Recognition of a winged helix-turn-helix protein by a helical minibinder

The target was a winged helix-turn-helix domain-containing protein from Baekduia, and the sequence used may be a single domain of it. All structures here were computed, and every change in binding is a prediction rather than a measurement.

Target sequence: MKDLLNSHRRDTRMGEHEDVWSGPGSMLDPDFLSALGHPARLQALVLFEQRPASARELAALVDLSPSATLYHVRKLRDAGLIEQVDSRQRRAFVERVWRTSTTGWADVERMLTDVAARTP

Starting design: EIFDEIARIAEELEILEKELKGSPKSPEFRPAKRRFLRALRRFIAFLRRQRRRRRRRRRRRRR

The starting design was a 63-residue minibinder that lay against the target with two helices. From helix 1, F3 and I6 touched target V46 and L42, respectively. Helix 2 set F36, L40, F43, I44 and L47 along a largely nonpolar surface that included target F32, L33, L36, L42, V46, W105 and L112. Further along, binder R48 and R51 formed salt bridges with target E109 and E49. Each mutant was made from, and compared with, the best design so far, called the template. All mutations were in the binder.

Mutant 1. L20Q replaced a helix 1 leucine that had no lasting contact with the target. The mutation was predicted to strengthen binding, and the mutant became the template. The glutamine made no lasting contact either, so the interface did not explain the gain. A polar amide may simply have suited this position better than a hydrophobic side chain.

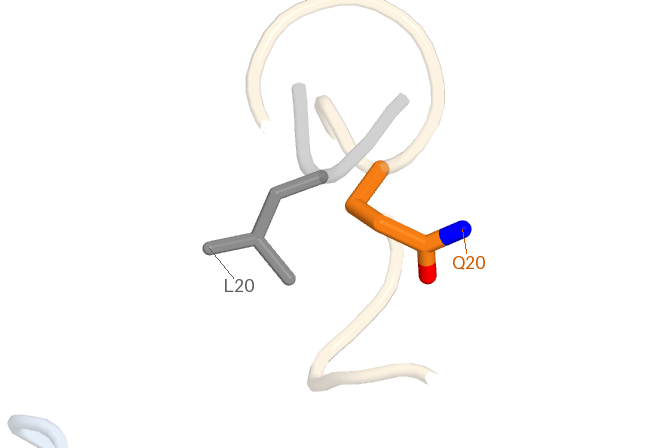
L20Q, with the old binder laid onto the new pose, the old side chain gray and the new one orange; target residues, blue in the close-ups, are here too distant to be drawn. In every panel, a dashed line is a polar contact in that particular model; the discussion ignores those that don't recur across predictions.

Mutant 2. E14L changed a helix 1 glutamate that rested against target L33 and S34. The result was a predicted gain, and the mutation was kept. Leucine held both contacts and also reached target P30. It probably matched this mostly nonpolar patch better than a carboxylate, which is costly to withdraw from water.

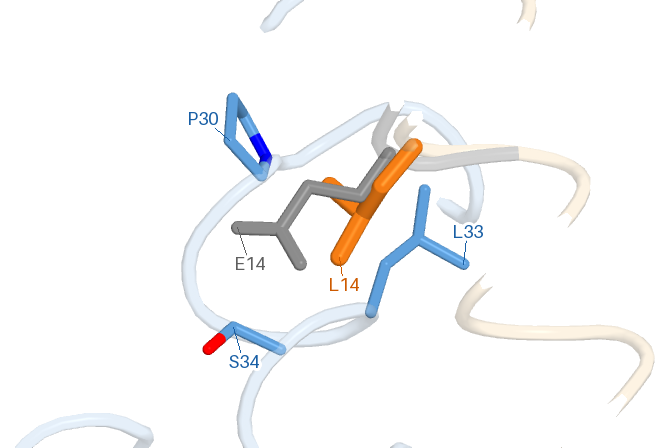
E14L beside target P30, L33 and S34.

Mutant 3. L47M exchanged the helix 2 leucine that lay against target V46, E49 and W105. Predicted binding was essentially unchanged, and the template stood. Methionine still touched target E49 and W105 but met L45 in place of V46, apparently trading one hydrophobic contact for another of similar worth.

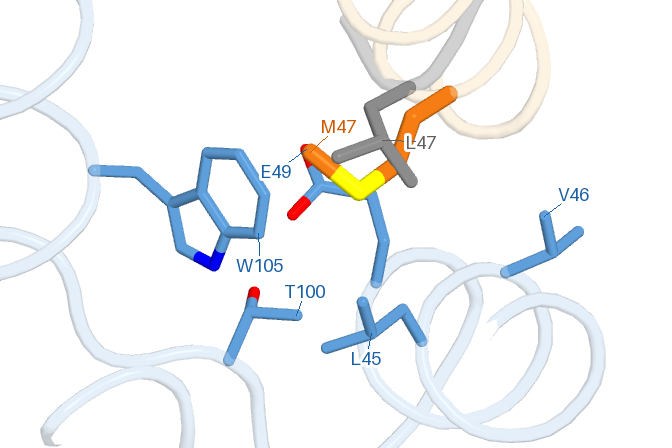
L47M among target L45, V46, E49, T100 and W105.

Mutant 4. E17V altered a helix 1 glutamate in contact with target W21. It was predicted to strengthen binding and was carried forward. Valine kept the same partner, while binder L13, L40 and F43 gained contacts with target L28, V108 and W105, respectively. Binder R41 lost its hydrogen bond to the backbone of target L112. A small, uncharged side chain may have let both helices settle more closely onto the nonpolar surface.

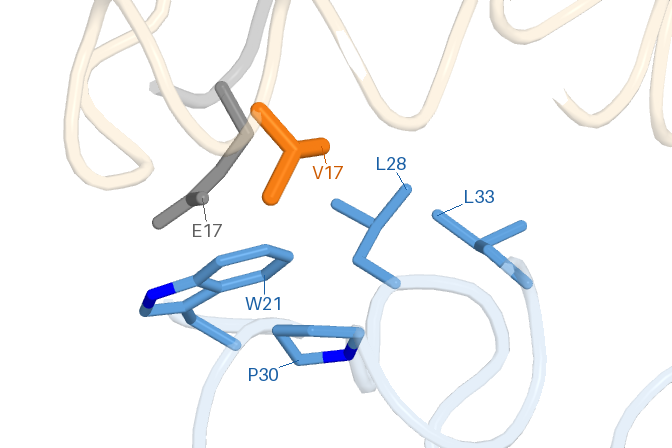
E17V with target W21, L28, P30 and L33.

Mutant 5. R48K substituted lysine for the helix 2 arginine paired with target E109. Neither a gain nor a loss was predicted, so arginine stayed. Lysine preserved the salt bridge, and binder L47 picked up a contact with target L45. Either positively charged group seemed able to serve this glutamate.

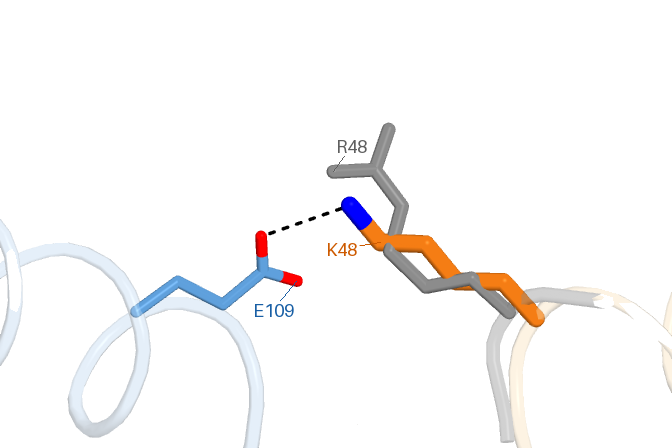
R48K next to target E109.

Mutant 6. L47P put proline in place of the leucine touching target V46, E49 and W105. A large predicted loss followed, and the mutant was set aside. It could not be placed on the target with confidence, so its contacts were unknown. Proline lacks the backbone amide hydrogen that helical hydrogen bonding requires, and it probably disrupted helix 2.

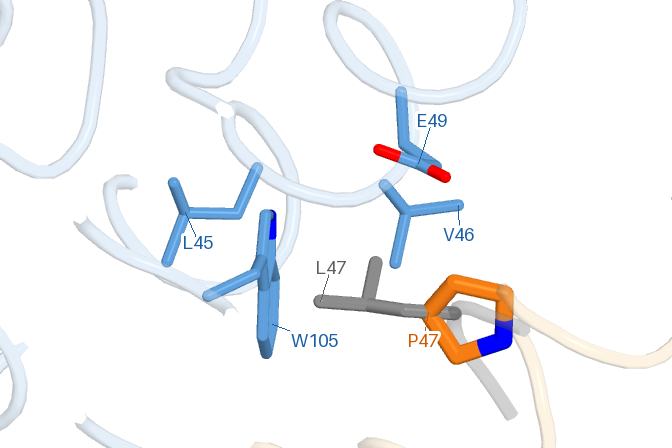
L47P with target L45, V46, E49 and W105.

Mutant 7. F46Y added a hydroxyl to the helix 2 ring that leaned on target V46. Predicted binding stayed about level, and the template was retained. Tyrosine touched the same valine, although binder L40 lost contact with target V108. The position evidently had room for the hydroxyl but offered it no useful partner.

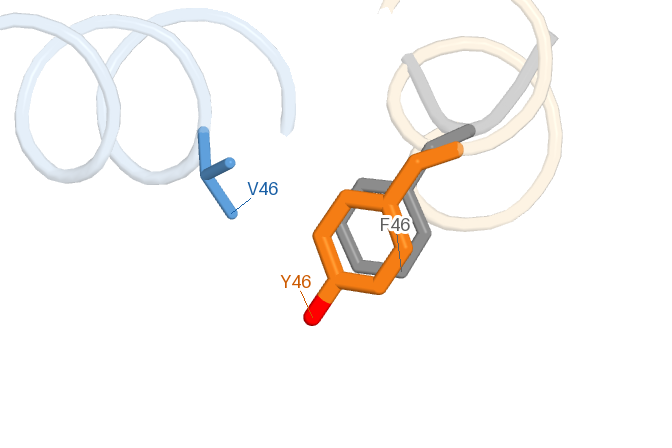
F46Y beside target V46.

Mutant 8. F29H replaced a phenylalanine early in helix 2 that, in this template, lay against target L28. The mutation was predicted to weaken binding and was not kept. Histidine found no stable contact. Binder V17 and K33 now touched target L28, and binder F36 reached target M27, but these additions did not compensate. The smaller, more polar ring was probably a poorer partner for leucine.

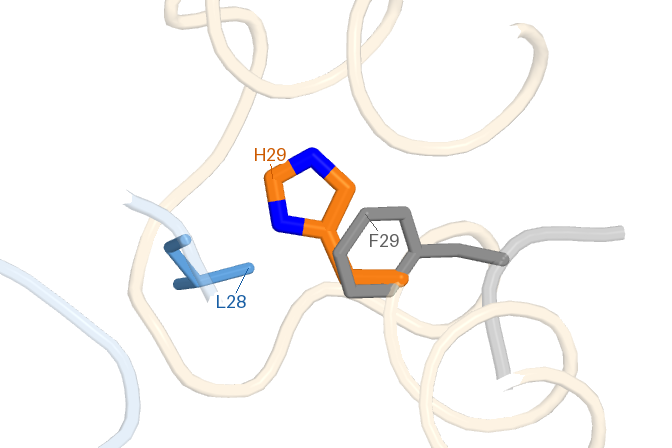
F29H near target L28.

Mutant 9. F36N substituted asparagine for the helix 2 phenylalanine seated among target F32, L33 and L36. This was predicted to weaken binding greatly, and the template stood. No reliable bound arrangement emerged. A short polar amide presumably could neither fill the space left by the ring nor pair favorably with its hydrophobic neighbors.

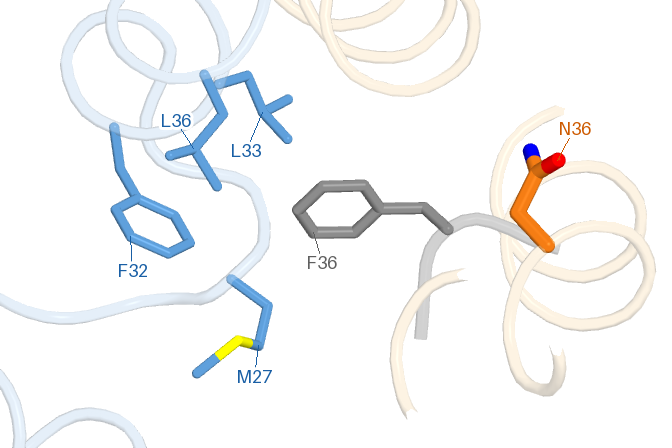
F36N, with the mutant laid onto the earlier design's pose, beside target M27, F32, L33 and L36.

Mutant 10. L47A cut the leucine contacting target V46, E49 and W105 back to a methyl side chain. Little change in binding was predicted, and leucine remained. Alanine only grazed target V46 and E49. Elsewhere, binder F36 gained target M27, and binder R54 came near the similarly charged target R51. Since leucine, methionine and alanine fared alike, the loss with proline more likely arose from the backbone than from missing side-chain contacts.

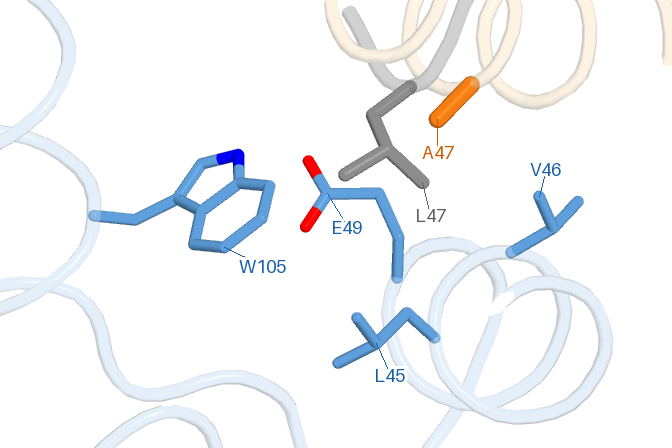
L47A with target L45, V46, E49 and W105.

Mutant 11. R34V changed a helix 2 arginine that only brushed target P120. The prediction was for much the same binding, and the mutation was not adopted. Valine made no persistent contact, which suggested that the glancing approach to the end of the target chain had contributed little.

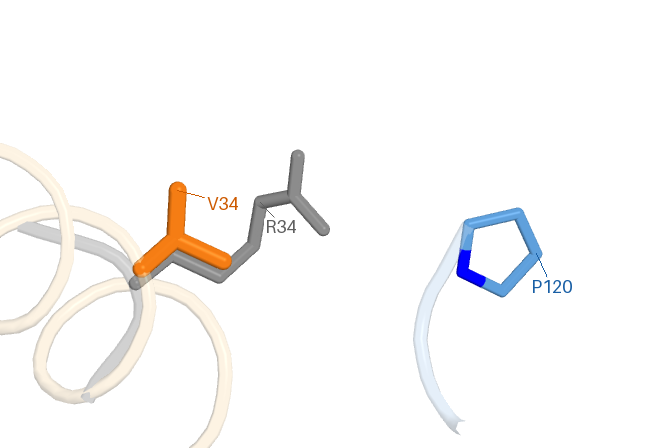
R34V with target P120.

Mutant 12. L14I and R54F were made together. Binder L14 had touched target P30, L33 and S34, while binder R54, on helix 2, had been near the like charge of target R99. The pair brought a large predicted loss and was discarded. Isoleucine no longer reached target P30, and phenylalanine found no steady partner. Binder L40 and F43 also lost target V108 and W105, respectively. Any relief of charge repulsion was apparently outweighed by poorer packing, though the loss could not be assigned to either mutation alone.

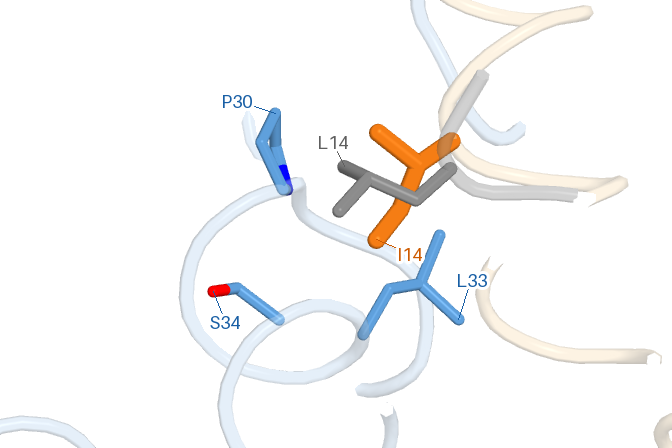
L14I beside target P30, L33 and S34.

Mutant 13. I9S replaced a helix 1 isoleucine that had no regular contact with the target. It left predicted binding about where it was, and the template did not change. Serine also stayed out of the interface. Binder V17 gained target L28 and binder F36 gained target M27, while binder F3 lost target P39, shifts that seemed to have little net effect.

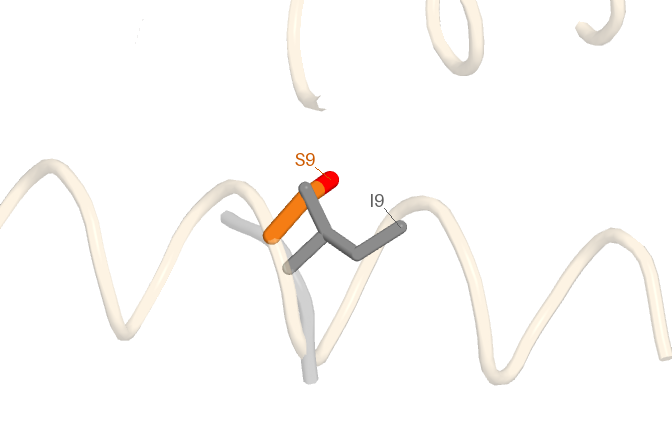
I9S, with no target residue near enough to be drawn.

Mutant 14. V17I and L37W enlarged one side chain on each helix. The valine had rested on target W21, and the leucine had lightly touched target M27, L112 and V115. Together the mutations were predicted to weaken binding sharply, and neither was kept. Isoleucine retained target W21, and tryptophan pressed more fully against the leucine's neighbors. Binder A10 gained target L33, and target W21 acquired a contact with binder F29 and a hydrogen bond to the backbone of binder G22. However, the contacts that binder L13, L40 and F43 had gained with E17V all disappeared. The added bulk may have shifted the helices out of their seating, but the two mutations were not tested separately.

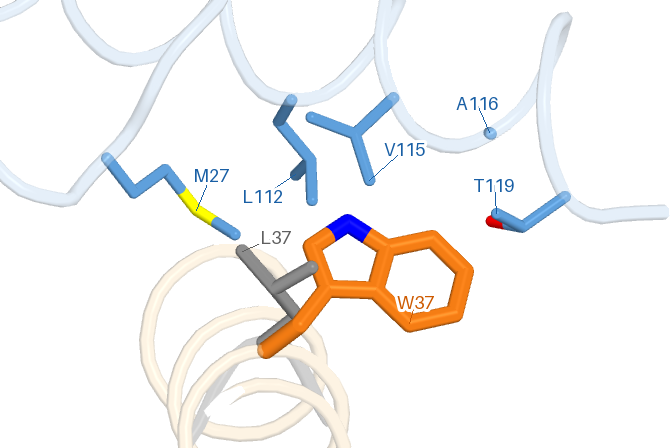
L37W among target M27, L112, V115, A116 and T119.

Mutant 15. F43Y added a hydroxyl to the helix 2 ring that lay among target L42, L45, V46 and W105. The predicted loss was large, and phenylalanine stayed. Tyrosine kept only target L42, and binder L13 parted from target L28. Unlike binder position 46, which accepted the same mutation, this site was probably too enclosed and nonpolar for a hydroxyl.

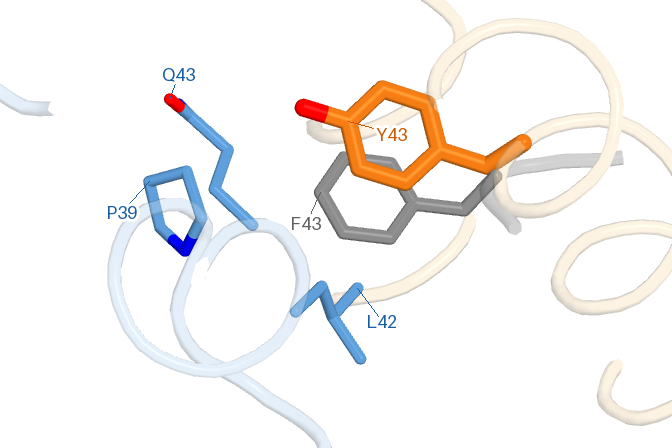
F43Y, with the old binder laid onto the new pose, beside target P39, L42 and Q43.

Mutant 16. K33L and L47M were combined on helix 2. The lysine had no stable target contact, and the leucine touched target V46, E49 and W105. The pair was predicted to strengthen binding, and both mutations entered the template. The binder's new L33 met target P24, its M47 lay against target L45, E49 and W105, and its R54 gained contact with target R51. L47M alone had been neutral, which hinted at a benefit from the nonpolar contact with target P24. That test had used an earlier template, however, and K33L was never tried alone, so the gain could be credited only to the pair.

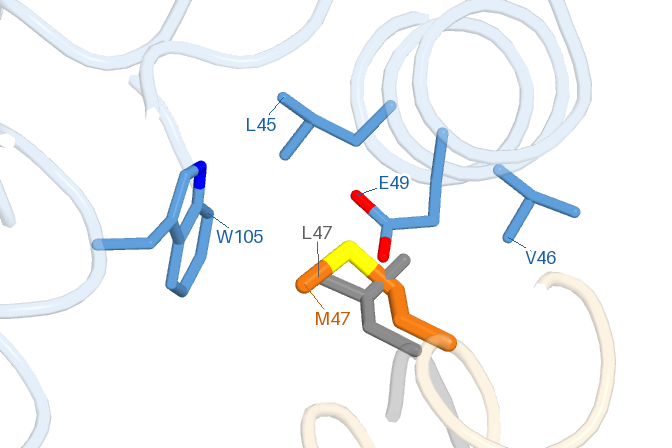
L47M with target L45, V46, E49 and W105.

Mutant 17. K21G removed the side chain of a lysine in the loop between the helices, where it had no lasting target contact. No appreciable change in binding was predicted, and the template was retained. Glycine likewise had no steady partner. Binder L37 gained target M27 and binder R54 lost target R51, but the loop side chain itself appeared to matter little.

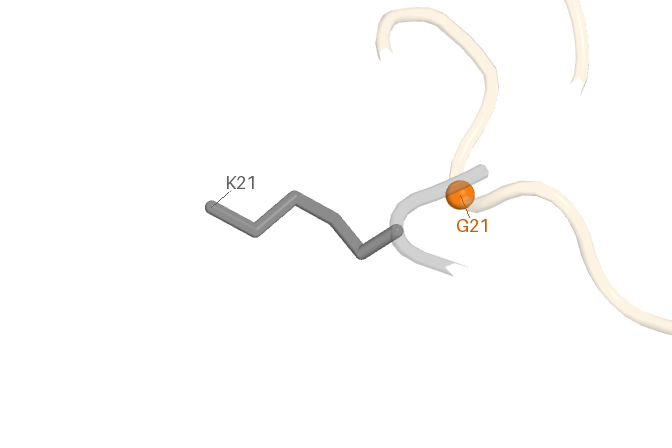
K21G, with no target residue close enough to be shown.

The best design was mutant 16, which carried E14L, E17V, L20Q, K33L and L47M. It showed a large predicted gain over the starting design, and its interface was modelled with confidence.

Final design: EIFDEIARIAEELLILVKEQKGSPKSPEFRPALRRFLRALRRFIAFMRRQRRRRRRRRRRRRR

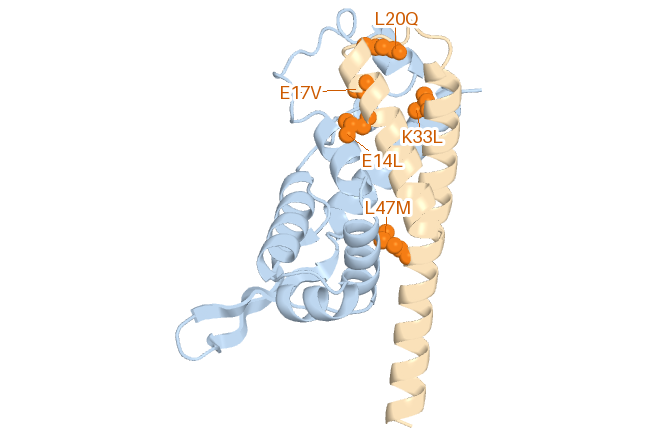
The whole final complex, with the target pale blue, the binder pale orange and the side chains that differ from the start as orange spheres.

For this target, the predictions favored a continuous hydrophobic face spread over two intact helices. Phenylalanine was preferred to the more polar residue tried at binder position 36, against target M27, F32, L33 and L36; at 43, against target L42, L45, V46 and W105; and, less strongly, at 29, against target L28. Binder L37, L40 and I44 extended this face onto the target helix bearing W105, V108 and L112, although positions 40 and 44 were never varied. On helix 1, leucine at 14 and valine at 17 were favored over glutamate, facing the target stretch from L28 to S34. Binder L33 and M47 were favored as a pair, and glutamine was preferred to leucine at 20, outside the interface.

Beyond the hydrophobic face, positive side chains at binder positions 48 and 51 paired with target E109 and E49, and lysine served as well as arginine at 48. Binder positions 9, 21, 34 and 46 tolerated the mutations tried, and 47 accepted a side chain as small as alanine. The predictions argued against proline within helix 2, against the combinations L14I with R54F and V17I with L37W, and against polar groups at the central aromatic positions, even a single hydroxyl at 43.